The binder covers the surface around the active site of a gammaproteobacterial thioredoxin: a tryptophan and a proline beside the cysteine pair, and neighbouring loops that offer exposed backbone and an arginine.

Target sequence: MNVEEIRSEQHFSDVLASNNKVLIDFWAPWCGPCRVMSPVFEQVADEKSDNIKAIKINIDDMPALAQKYGIRSIPSLLLLKNRLVISEHLGAAPKNDVLTWLNEH

Starting minibinder, 88 residues: MKIIDSKPLPVRLRNGRLIEKGRLVLSQDEKGRLFVELWNGNKPMLSLPVKIKDGKFILFNYSEEEKKKIGEAIKKKDWKELAKIRSQ

Predicted complex (target, then binder):
């Protein structure tokens, strides 16, 4: 399993310090579409594990991170390079749609 | 989670993407919490959690004015107003 769940803001900071390319899934347990996206995100994380660090952030546990990154709906994927958000993907989608989006960035 | 009501309508997301076969879905969980979801055809896509009588708003980066508009739109089932909020 190549998806890491973020447990604290310090844990998140450490992941960003150690990885140039990070893909974040912002989610919550009550979110129906997030449950649809979860297996897709795992598949994407496995396929991109050599190049991209995949993490999940539960917005109920980490509200300050959701606020910092302007999250207004979930699931939301953010692609970060060198700590900067370079693109976002809104909502659940099939694996190939997510891979296509990642390949464009 | 159960569907309370739904309305087919196109929704444009804030990133510009048009969900032509969109459907706004009002859902309720076993705790009585209401959720507004956007579906793409028959598949759940996005969730905007909605304030229930306990006053909790789960998603962030909404002003108090925006939260009031969301609450009123849900009470009135104003699907076009709900689509605007999701498109932000």
């Amino acid at each position: 399993m190549n998806v890491e769940e973020i447990r604290s803001e310090q844990h998140f900071s450490d992941v960003l310090a150690s990885n140039n390319k990070v893909l974040i899934d912002f989610w919550a347990p009550w979110c129906g579409p997030c449950r649809v996206m979860s297996p897709v995100f795992e598949q994407v994380a496995d396929e991109k594990s050599d190049n991209i660090k995949a993490i999940k952030i539960n917005i109920d546990d980490m509200p300050a991170l959701a606020q910092k990154y302007g999250i207004r709906s979930i699931p939301s994927l953010l692609l970060l390079k060198n700590r900067l958000v370079i693109s976002e993907h809104l909502g659940a989608a099939p694996k190939n749609d997510v891979l296509t989006w990642l390949n464009e960035h | 989670m159960k569907i309370i009501d739904s309305k087919p309508l196109p929704v444009r997301l804030r990133n510009g993407r048009l969900i032509e076969k969109g459907r706004l879905v009002l859902s309720q969980d076993e705790k009585g919490r209401l959720f507004v979801e956007l579906w793409n055809g028959n598949k759940p896509m996005l969730s905007l959690p909605v304030k229930i009588k306990d006053g909790k708003f789960i998603l962030f980066n909404y002003s108090e004015e925006e939260k009031k508009k969301i609450g009123e739109a849900i009470k009135k089932k104003d699907w076009k107003e709900l689509a605007k909020i999701r498109s932000q």

All structures and binding changes here are computed by a model, not measured. Each variant is made from, and compared with, the parent sequence, meaning the best design so far.

We begin with L46Y, on binder strand 6, where Leu46 rests against target Gly91. Predicted affinity is lower than for the parent sequence. The model cannot place this variant reliably, but packing against glycine means lying close to the backbone, which may leave no room for a ring.

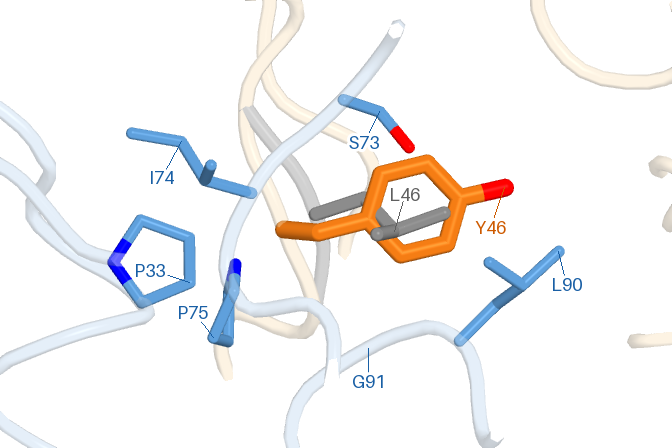
L46Y, with the old side chain gray, the new one orange, and target residues including Ile74, Leu90 and Gly91 blue. These views use one predicted model apiece and draw its polar contacts as dashes; only those that persist from model to model count as bonds in the text.

N61L alters a binder loop asparagine that hydrogen-bonds to the backbone of target Ala66 and Ile71, touches Gln67 and Gly70, and bonds to Arg72 through its own backbone. Carrying leucine, the binder forms a weaker predicted interaction than the parent. No dependable complex emerges; the likely cost is that leucine's side chain cannot hydrogen-bond.

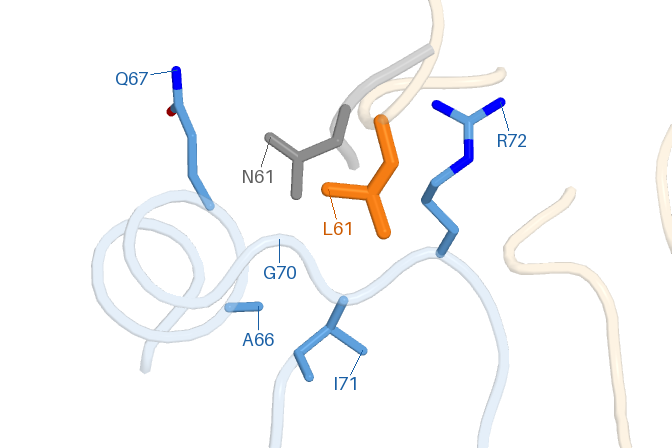
N61L laid onto the parent's pose, beside target Ala66, Gln67, Gly70, Ile71 and Arg72.

In binder helix 1, E66Y replaces a glutamate that forms a salt bridge with target Arg72. The variant is expected to engage the target less strongly than the parent. Its placement is uncertain, though tyrosine lacks the charge that pairs with arginine.

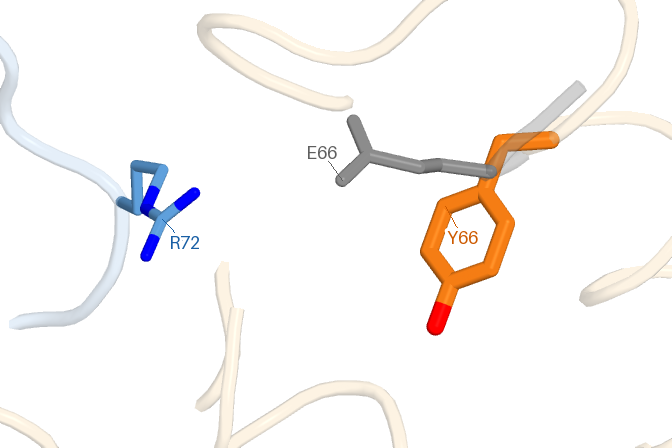
E66Y beside target Arg72.

E37L changes a residue on binder strand 5 that lies against target Pro33. Modelled affinity is similar to the parent's, so the mutation is not kept. Leucine still meets Pro33, suggesting that this contact needs no charge, and binder Pro49 picks up target Arg72 and Ser73 without evident benefit.

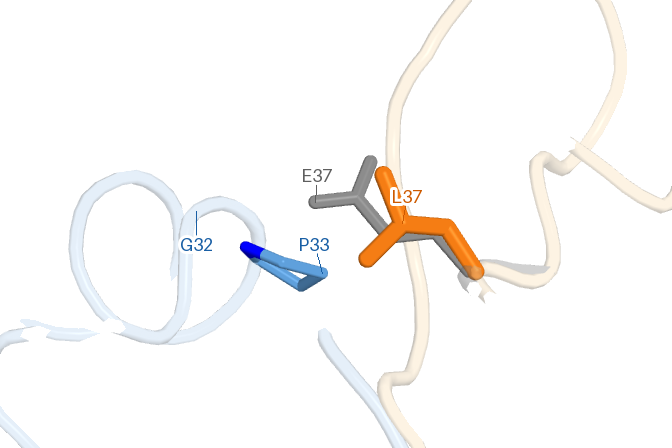
E37L near target Gly32 and Pro33.

R17L sits on binder strand 3, where Arg17 only grazes target His89 and Leu90. The computed interaction matches that of the parent. Leucine finds no lasting partner, which suggests a peripheral position.

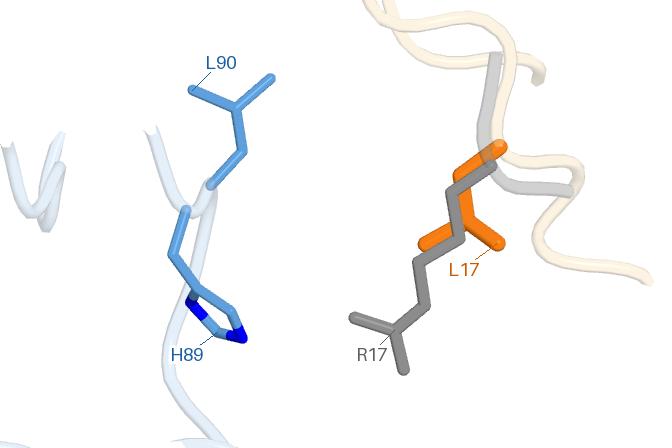
R17L near target His89 and Leu90.

M45I returns to strand 6, where binder Met45 covers target Gly91 and shares a backbone hydrogen bond with Ala92. The variant is predicted to bind about as strongly as the parent. Isoleucine preserves both contacts, which probably explains the tolerance. Elsewhere, binder Arg17 gains hydrogen bonds to the target backbone from Leu90 to Ala92, while binder Glu37 leaves target Pro33.

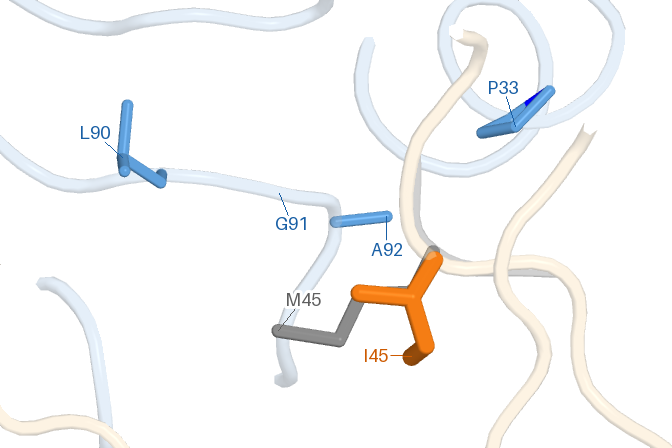
M45I with target Pro33, Leu90, Gly91 and Ala92.

Y62Q replaces a binder loop tyrosine that lies against target Arg72 and hydrogen-bonds to its backbone. Predicted affinity is lower, and the starting design remains the parent. With no trustworthy structure, we can only suspect that the ring's packing is missed.

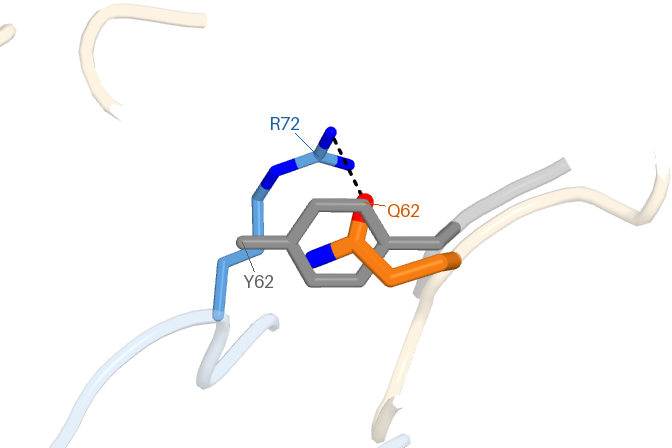
Y62Q beside target Arg72.

R86Y, in binder helix 2, changes an arginine that scarcely reaches target Ser73. With tyrosine, the binder forms a stronger predicted interaction and becomes the parent sequence. Tyr86 packs against Ser73, and binder Leu46 gains target Ser73 and Ile74, so a closer fit along this loop may be responsible. Binder Arg14 also nears the like-charged target Arg72, and binder Glu37 loses target Pro33.

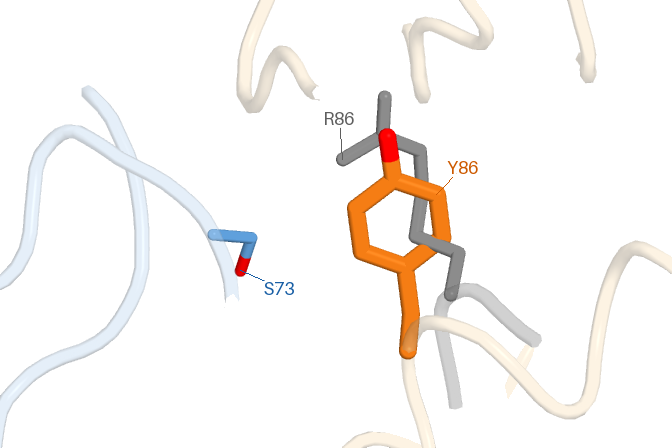
R86Y beside target Ser73.

F35Y adds a hydroxyl to a ring on binder strand 5 that leans on target Trp30. In the model, the variant engages about as strongly as the parent and is not kept. The Trp30 contact persists, so either ring seems to serve.

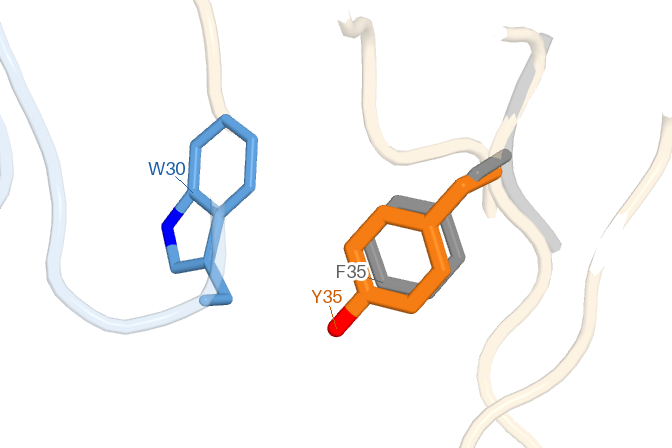
F35Y beside target Trp30.

S47Q lengthens a residue on binder strand 6 that touches target Pro33 and pairs backbone to backbone with Ile74. Computed affinity is higher, making S47Q/R86Y the parent. Gln47 keeps both contacts and reaches target Trp30 and Cys31, plausibly filling space that serine leaves open. Binder Tyr86 meanwhile loses target Ser73.

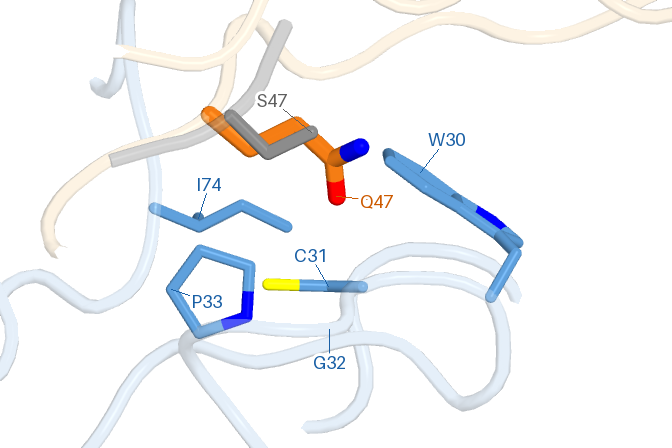
S47Q among target Trp30, Cys31, Gly32, Pro33 and Ile74.

E66N revisits the binder glutamate paired with target Arg72. The modelled interaction is weaker than that of the parent. The shorter, neutral asparagine holds no consistent contact, although binder Gln47 gains a hydrogen bond to the backbone of target Gly32. Together with E66Y, this points to the value of the salt bridge.

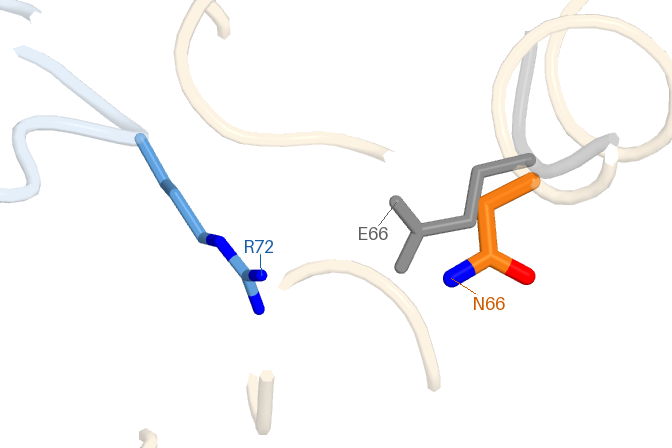
E66N beside target Arg72.

Y62Q is now made in the S47Q/R86Y parent, again replacing the ring that lies on target Arg72. This variant is predicted to engage less strongly than its parent. Gln62 merely brushes Arg72. Binder Gln47 bonds to the backbone of target Gly32 and binder Tyr86 regains target Ser73, apparently without compensating.

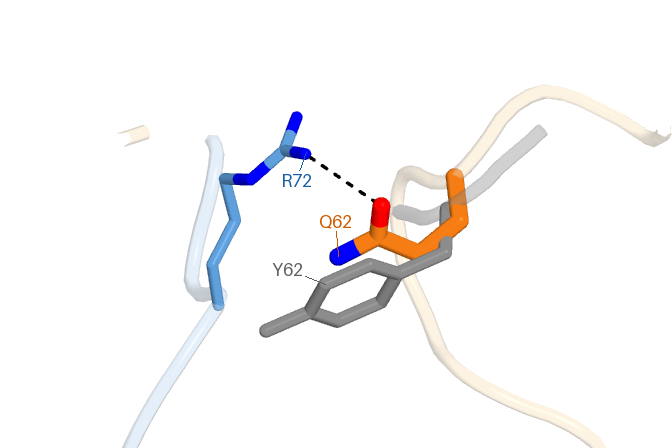
Y62Q shown with target Arg72.

Q47R puts a positive charge where binder Gln47 meets target Trp30, Cys31 and Pro33 and pairs with Ile74. Predicted affinity is far lower than the parent's. Arginine loses Pro33 but keeps the rest, even adding a hydrogen bond to the Trp30 backbone. Binder Arg14 loses its bond to the target Gly70 backbone and moves away from target Arg72, while binder Tyr86 regains target Ser73. A long, charged side chain may be costly to bury against this largely nonpolar patch.

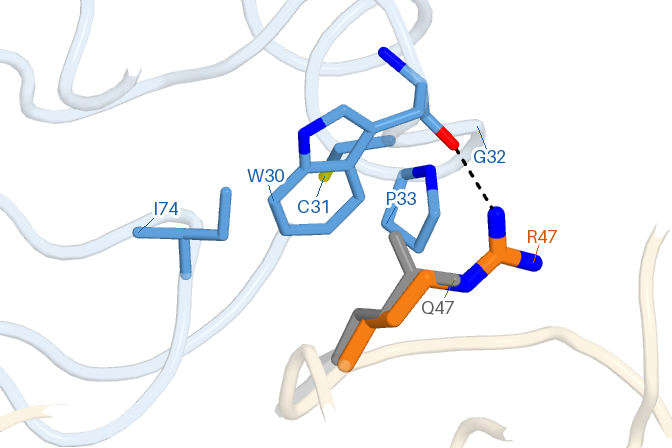
Q47R among target Trp30, Cys31, Gly32, Pro33 and Ile74.

Y62A trims the binder tyrosine on target Arg72 to a methyl group. Carrying it, the binder forms a weaker computed interaction than the parent. Ala62 hardly reaches Arg72, and binder Gln88 loses its backbone hydrogen bond to that residue. Binder Leu48, Gln47 and Tyr86 gain contacts with target Arg72, Gly32 and Ser73 respectively, but these seem no substitute for the tyrosine's packing and hydrogen bond.

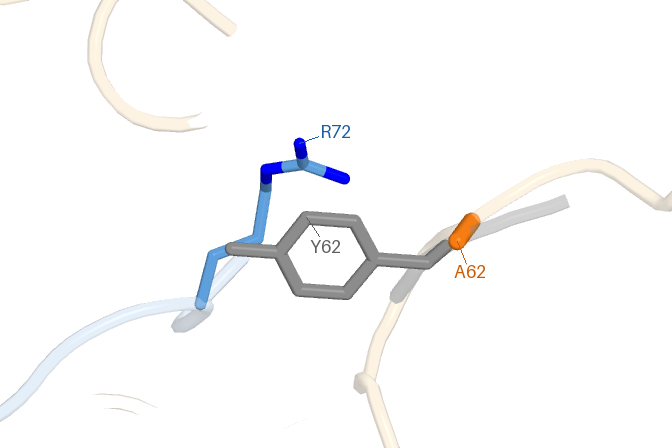
Y62A beside target Arg72.

M45A shortens the binder methionine that covers target Gly91 and pairs with Ala92. The variant is expected to bind less strongly than the parent. The backbone bond survives and binder Tyr86 regains target Ser73, but the Gly91 packing disappears. Since isoleucine is tolerated here, the position probably needs nonpolar bulk more than methionine itself.

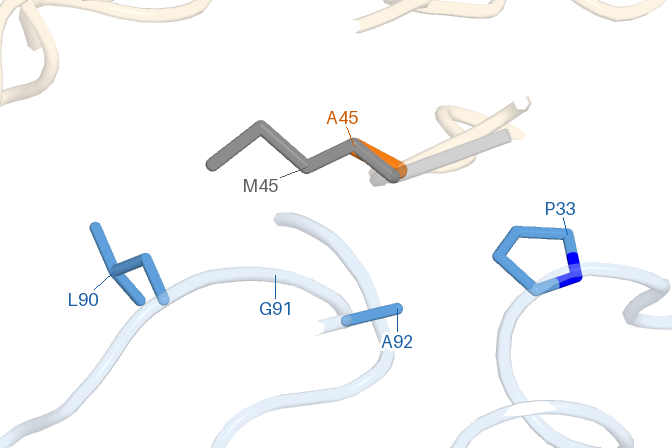
M45A with target Pro33, Leu90, Gly91 and Ala92.

P49A lies in the binder loop after strand 6, where the parent's Pro49 touches target Arg72 and Ser73. Predicted affinity is higher, and the mutation is kept. Ala49 gives up Ser73 but still touches Arg72 and now shares a backbone hydrogen bond with it. Proline has no amide hydrogen to donate, so replacing it plausibly allows this pairing. Binder Lys51 also gains packing against target Trp30 and a salt bridge with target Asp60, which may contribute.

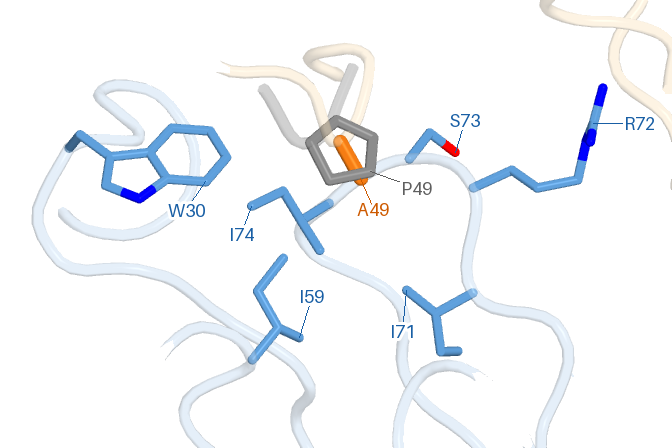
P49A with target Trp30, Ile59 and Ile71 through Ile74.

The best design overall is S47Q/P49A/R86Y. It is predicted to bind far more strongly than the starting design, and its interface is modelled with confidence.

Final sequence: MKIIDSKPLPVRLRNGRLIEKGRLVLSQDEKGRLFVELWNGNKPMLQLAVKIKDGKFILFNYSEEEKKKIGEAIKKKDWKELAKIYSQ

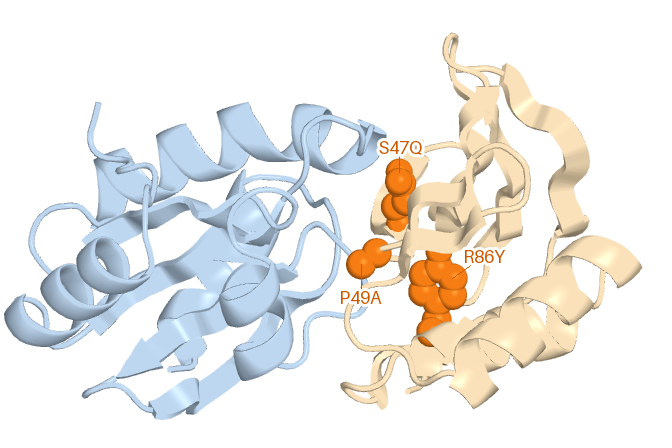
The whole complex, target pale blue and binder pale orange, with the S47Q/P49A/R86Y side chains as orange spheres.

For this target, the predictions favor a binder whose backbone pairs with the exposed loops: binder positions 45, 47 and 49 with target Ala92, Ile74 and Arg72. Position 45 suits methionine or isoleucine, 46 leucine, 47 a neutral glutamine that reaches the active site, and 49 alanine in place of proline. Around target Arg72, they favor keeping binder Asn61 for its hydrogen bonds, Tyr62 for its ring and hydroxyl, and Glu66 for its charge. Tyrosine is favored at binder position 86, although its contact with target Ser73 is absent from the final complex, leaving its role unclear.

Binder positions 17, 35 and 37 tolerate the mutations tried, without predicted gain. The changes to avoid, by these predictions, are alanine at 45, tyrosine at 46, loss of the polar contacts at 61, 62 or 66, and above all arginine at 47.